Designing a minibinder against a Clostridium perfringens histidine kinase

The target is a histidine kinase from Clostridium perfringens.

Target sequence: MNWEEELVIKNRKLKFDKNLIDRAMCNIVNNIMEYADKYKVNLHPSYVSQQYLDIGKENKVRVLFSFLDDDTLRIKIDNASLKFATISLNGYYCTVEYNNLNDEDKPNYKTNYYYNLSEEILSEVIGNVLRINKEI

Starting binder: SYAERVEALYHELLELYDREFDERGGNPSPAVTEAFREAKRLRFKGKRGEPITPEEMARLERLYRAA

Computed backbone of the complex, before any changes:
Amino acid sequence: MNWEEELVIKNRKLKFDKNLIDRAMCNIVNNIMEYADKYKVNLHPSYVSQQYLDIGKENKVRVLFSFLDDDTLRIKIDNASLKFATISLNGYYCTVEYNNLNDEDKPNYKTNYYYNLSEEILSEVIGNVLRINKEI
Amino acid sequence: SYAERVEALYHELLELYDREFDERGGNPSPAVTEAFREAKRLRFKGKRGEPITPEEMARLERLYRAA
């Protein structure tokens, strides 16, 4: 990264792009339905914009989206305690951090730093929230 | 160190903010909100390599006690 680009990046203030989030969640729903059809599994996912993603067996896994502040988004499975992801906008970059208080055989995830959110990052976040809650 | 204390307080305040957010219809108290925002600011400052001053640490501790 050259110094001109770094200067510009460090003078921006990131905001959540709710259309990006909606596209990422709709893509997850479509992918789950495609695999459910392929493997003959009874899954019926759905997404309510900026509120929740219903997935899992018999729709018993609801992933909640909570904008705790204009720069902080919590992604947590309904009724799951202290095992959630936090996406934070820190001026010009964002971080994804996982809160996992249980002593599991799997290592805790590190805080990840990104210049931008993307559909790929958001999909990874959903997958990791499911993993730390042992839904997958 | 100050960075370690800020990290601990940030996580405690995040948990408190999260609980009040759910219990108060998305409107945590002003005291919890202020403490959480300050902890987040200082956490970011420390992760950038900028030193946290004793004055900043003392203010965060006061906000935490009020929360």

Every structure and binding outcome here comes from computed predictions, not measurements.

Q: Up, down or flat: how do Glu15→Ala and Asp22→Glu, in the binder's first helix, affect predicted binding?

A: Down. Originally, Glu15 rests against target Leu82, and Asp22 forms salt bridges with target Arg74 and Lys76. This candidate has no reliable binding pose, and neither swap can be blamed alone. The starting binder remains the working design, the one to build on and beat.

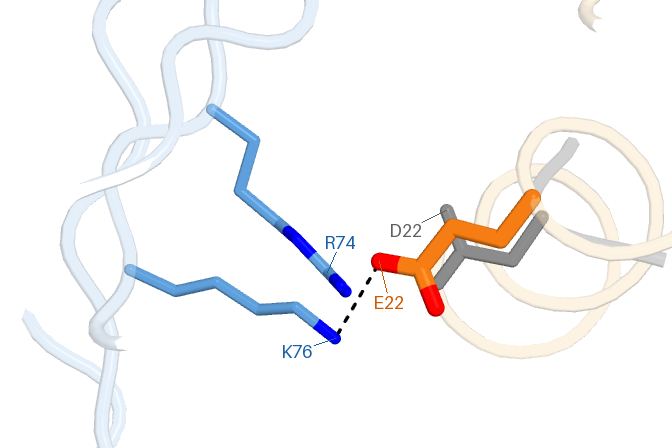
Asp22→Glu, old side chain in gray and new in orange, with target Arg74 and Lys76 in blue. Here and below, any dashes link polar atoms that lie close in one sampled model; the text goes by what most predictions agree on, which may be fewer bonds.

Q: What would you expect Lys40→Val, in the second helix, to do to binding strength?

A: Probably weaken it. Lys40 pairs with target Asp71 and hydrogen-bonds to target Thr72. Valine can do neither, which may explain why this candidate cannot be placed with confidence.

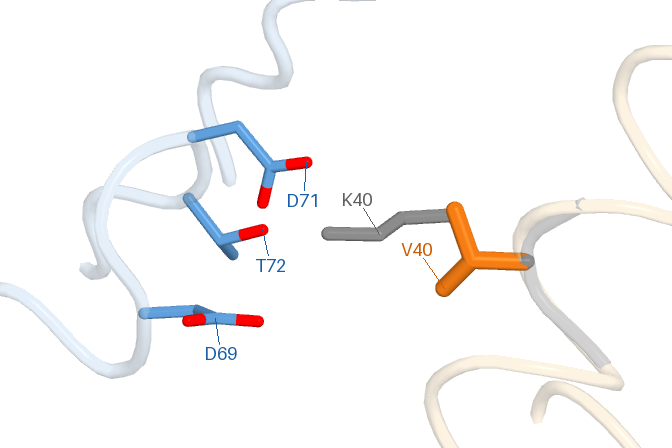
Lys40→Val, overlaid on the earlier pose, with target Asp69, Asp71 and Thr72.

Q: With Arg43→Ile in the second helix, is predicted binding tightened or loosened?

A: Seemingly neither, so Arg43 stays. Its salt bridge to target Glu97 goes, and isoleucine finds no lasting partner. However, binder Glu7 no longer sits close to that same acid, so reduced repulsion may offset the loss.

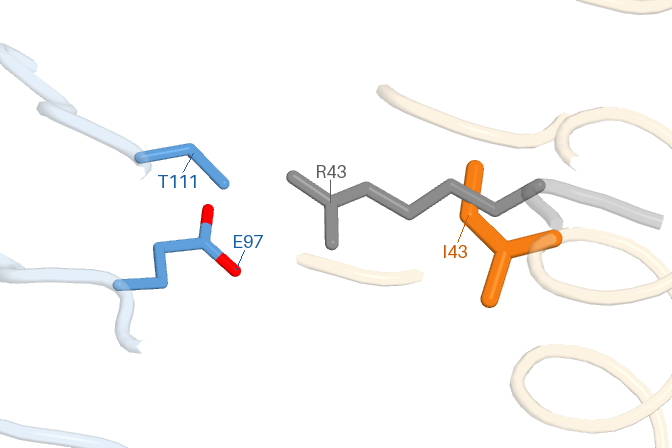
Arg43→Ile with target Glu97 and Thr111.

Q: If Asp22→Leu goes into the first helix, is the modelled complex more or less stable?

A: Less stable. No convincing pose emerges, plausibly because uncharged leucine cannot replace the acid's attraction to target Arg74 and Lys76.

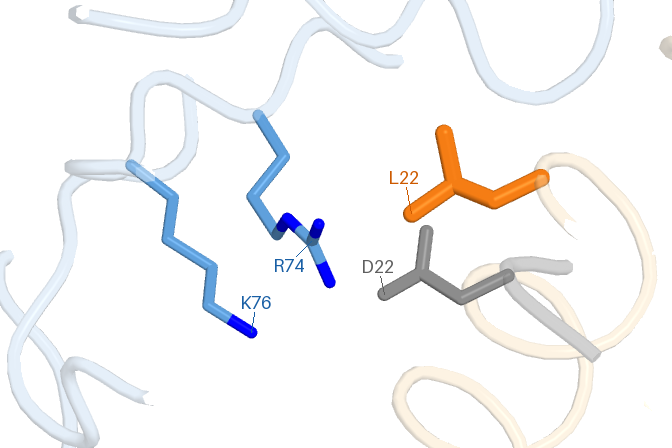
Asp22→Leu with target Arg74 and Lys76.

Q: Does Tyr10→Lys, in the first helix, send predicted binding up, down or nowhere?

A: Down. Tyr10 only grazes target Thr86, Ser88 and Glu97, yet with lysine the binder's placement becomes uncertain. Such faint contacts do not explain the loss.

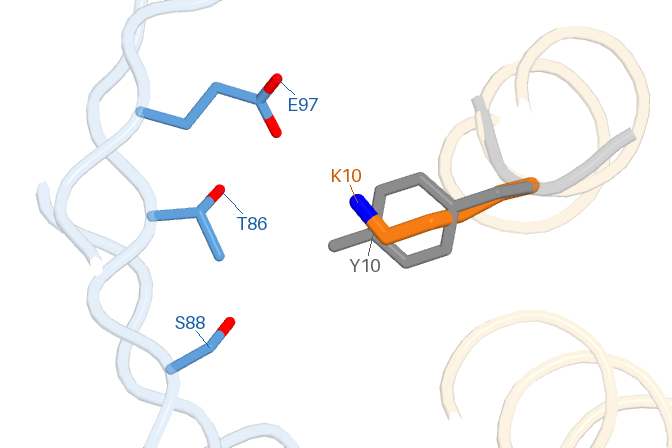
Tyr10→Lys, overlaid on the earlier pose, with target Thr86, Ser88 and Glu97.

Q: What, if anything, is Arg37→Met in the second helix expected to do to binding?

A: Probably weaken it. Arg37 forms a salt bridge with Asp69 in a target loop. Methionine is long but neutral, and the missing charge may be why the candidate lacks a dependable pose.

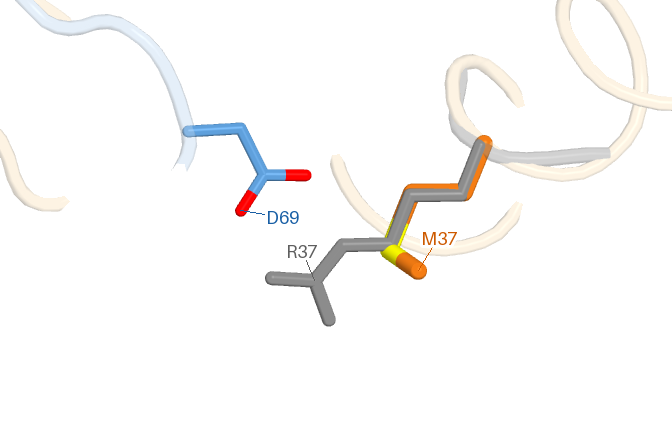
Arg37→Met, overlaid on the earlier pose, with target Asp69.

Q: Does Asp22→Lys, in the first helix, tighten or loosen modelled binding?

A: It loosens it, by the look of it. A positive charge replaces the acid that pairs with target Arg74 and Lys76. Attraction probably turns into repulsion, though there is no trustworthy pose to inspect.

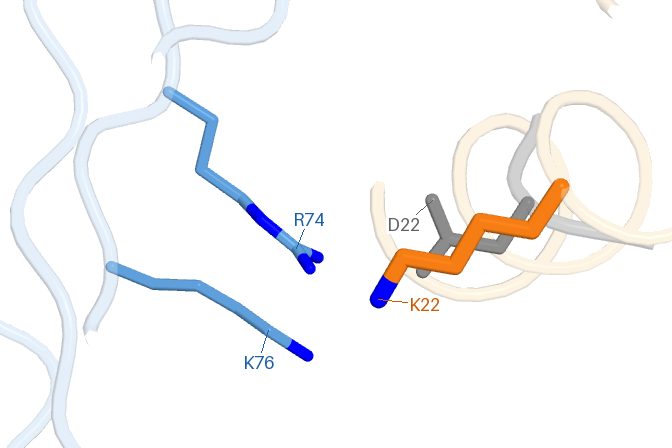
Asp22→Lys with target Arg74 and Lys76.

Q: With Phe36→Thr in the second helix, is the predicted complex more or less stable?

A: Less stable. Phe36 has no consistent contact with the target, yet threonine leaves the pose in doubt. The contacts offer no explanation; perhaps a large ring here supports the binder's own fold.

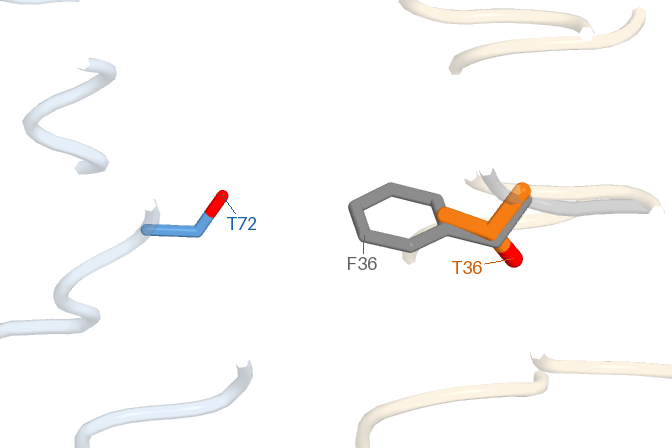
Phe36→Thr, overlaid on the earlier pose, with target Thr72.

Q: Up, down or flat: where does Lys47→Trp, in the second helix, take predicted binding?

A: Up, by a lot. Lysine only brushes target Tyr113, whereas tryptophan lies against target Thr95 and Tyr113, its broad ring probably covering that surface better. Binder Leu14 also gains packing with target Thr86, and binder Arg37 with target Asp69. This candidate becomes the working design.

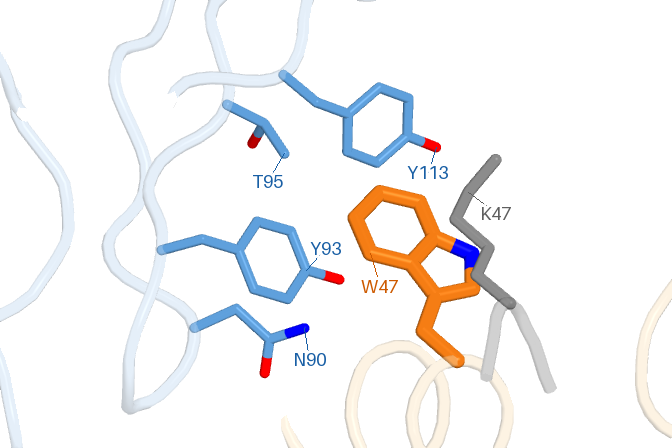
Lys47→Trp with target Asn90, Tyr93, Thr95 and Tyr113.

Q: What would you expect His11→Met, in the first helix, to do to binding?

A: Probably weaken it greatly. His11 hydrogen-bonds to target Glu97 and leans on target Tyr109. Methionine, which cannot donate that bond, merely skims target Glu97 and Asn99, suggesting that a polar group matters here. The packing just gained by binder Leu14 and Arg37 also disappears.

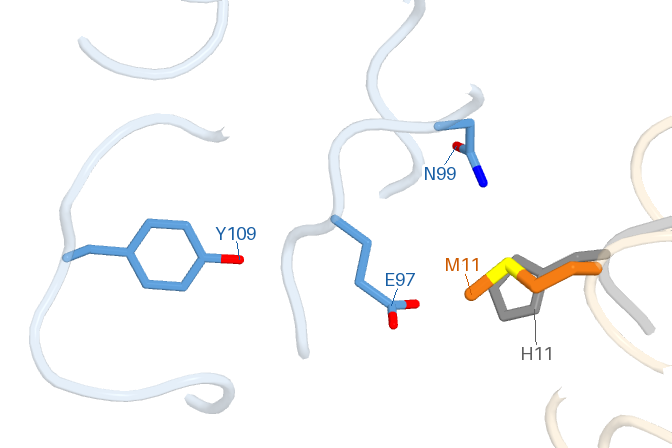
His11→Met with target Glu97, Asn99 and Tyr109.

Q: With Asp18→Val in the first helix, is predicted binding tightened or loosened?

A: Much tightened, by the look of it. Asp18 bridges to target Arg74 and Lys76 and touches target Phe84; valine instead nestles against target Leu68. Binder Asp22 also loses its bridge to target Lys76, and binder Arg37 its packing with target Asp69. A nonpolar fit apparently outweighs these losses, perhaps because burying an acid is costly. Val18 joins Trp47 in the working design.

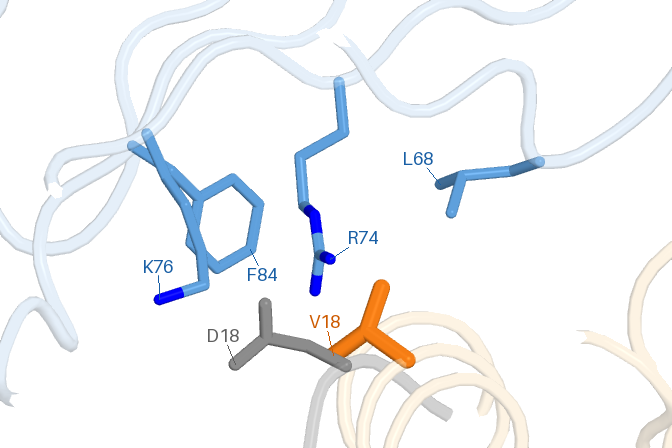
Asp18→Val with target Leu68, Arg74, Lys76 and Phe84.

Q: If Glu7→Arg and Tyr10→Glu both go into the first helix, is the modelled complex more or less stable?

A: Far less stable. Glu7 sits near the like-charged target Glu97, and Tyr10 lightly touches target Ser88 and Glu97. Neither replacement holds a contact. Binder His11 also loses its links to target Glu97 and Tyr109, and binder Trp47 leaves target Thr95. The effects of the two swaps cannot be separated.

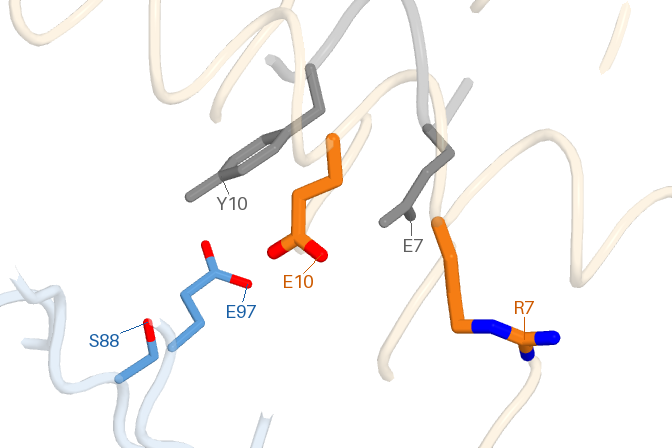
Glu7→Arg and Tyr10→Glu with target Ser88 and Glu97.

Q: Is predicted binding up, down or flat with Phe44→Asn in the second helix?

A: Flat. Phenylalanine sits against target Ser88 and Asn90, while asparagine keeps the Asn90 contact and adds a hydrogen bond to it. That bond may compensate for the lost ring. The working design keeps Phe44.

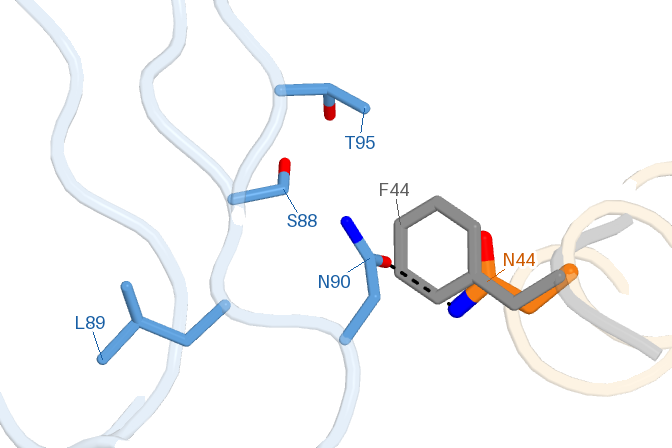
Phe44→Asn with target Ser88, Leu89, Asn90 and Thr95.

Q: What is Asp22→Ser, in the first helix, expected to do to binding strength?

A: Probably weaken it sharply. The remaining salt bridge to target Arg74 goes, serine makes no lasting contact, and binder Phe21 comes away from target Ser66. Aspartate seems to anchor this end of the helix.

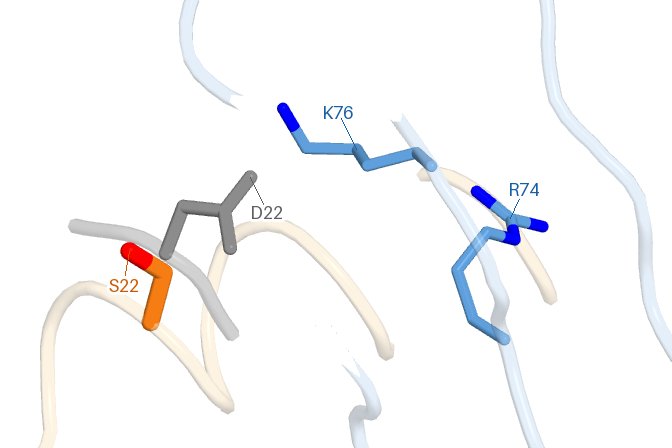
Asp22→Ser with target Arg74 and Lys76.

Q: Does His11→Tyr, in the first helix, tighten or loosen computed binding?

A: Seemingly neither, and His11 stays. Tyrosine keeps the hydrogen bond to target Glu97, adds one to target Asn108, and trades packing with target Tyr109 for Pro107 and Asn108. Set beside methionine, this suggests the position suits a ring that can donate a hydrogen bond.

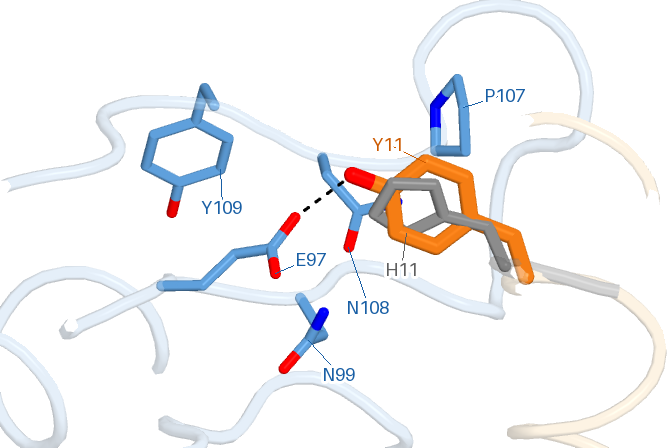
His11→Tyr with target Glu97, Asn99, Pro107, Asn108 and Tyr109.

Q: If Phe36→Trp and Trp47→Lys both go into the second helix, is the predicted complex more or less stable?

A: More stable. Trp36 packs against target Asp69 and Thr72, where phenylalanine has no steady contact. The restored Lys47 gives up tryptophan's packing with target Thr95 and Tyr113 and only grazes target Tyr93 and Tyr113. The larger ring's reach to the target may outweigh that loss, but Phe36→Trp is never tested alone. Both swaps enter the working design.

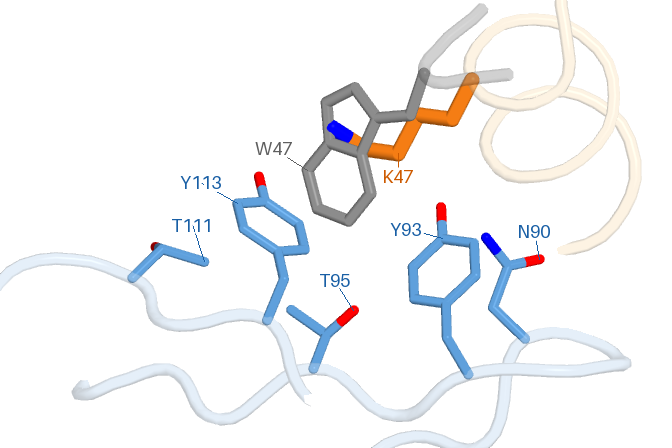
Trp47→Lys with target Asn90, Tyr93, Thr95, Thr111 and Tyr113.

That candidate is the best overall and differs from the start only by Asp18→Val and Phe36→Trp. Its interface is modelled with confidence, and its predicted binding is far better than the starting binder's.

Final binder: SYAERVEALYHELLELYVREFDERGGNPSPAVTEAWREAKRLRFKGKRGEPITPEEMARLERLYRAA

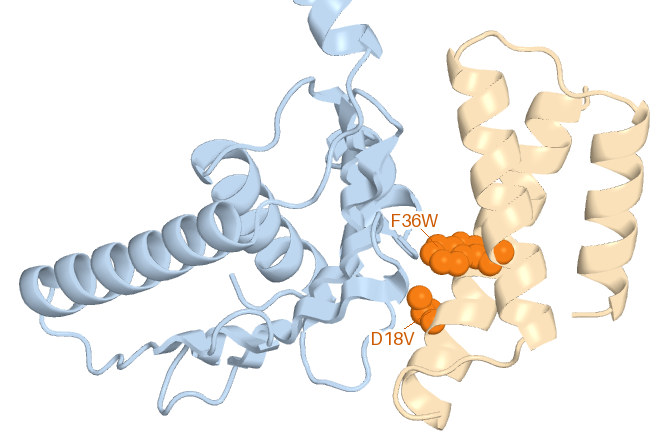
The final complex, target in pale blue and binder in pale orange, with the changed side chains Val18 and Trp36 as orange spheres.

Against this target, the predictions favor a nonpolar patch bordered by matched charges. On the binder's first helix, Leu14, Tyr17, Val18 and Phe21 cover the target's strands around Ser66, Leu68 and Phe84, with valine preferred to aspartate at position 18. Binder Asp22 pairs with target Arg74, while binder Arg37 and Lys40 meet the target's acidic loop at Asp69 and Asp71.

The predictions also favor a hydrogen-bonding ring at binder position 11 and a tryptophan on the second helix, at 47 or, in the best design, at 36; having both is untested. Binder positions 43 and 44 tolerate isoleucine and asparagine, respectively. The swaps to avoid in the binder are those that remove the charge at 22, 37 or 40, reverse it at 22, or replace the rings at 10, 11 or 36 with the nonaromatic side chains tried here.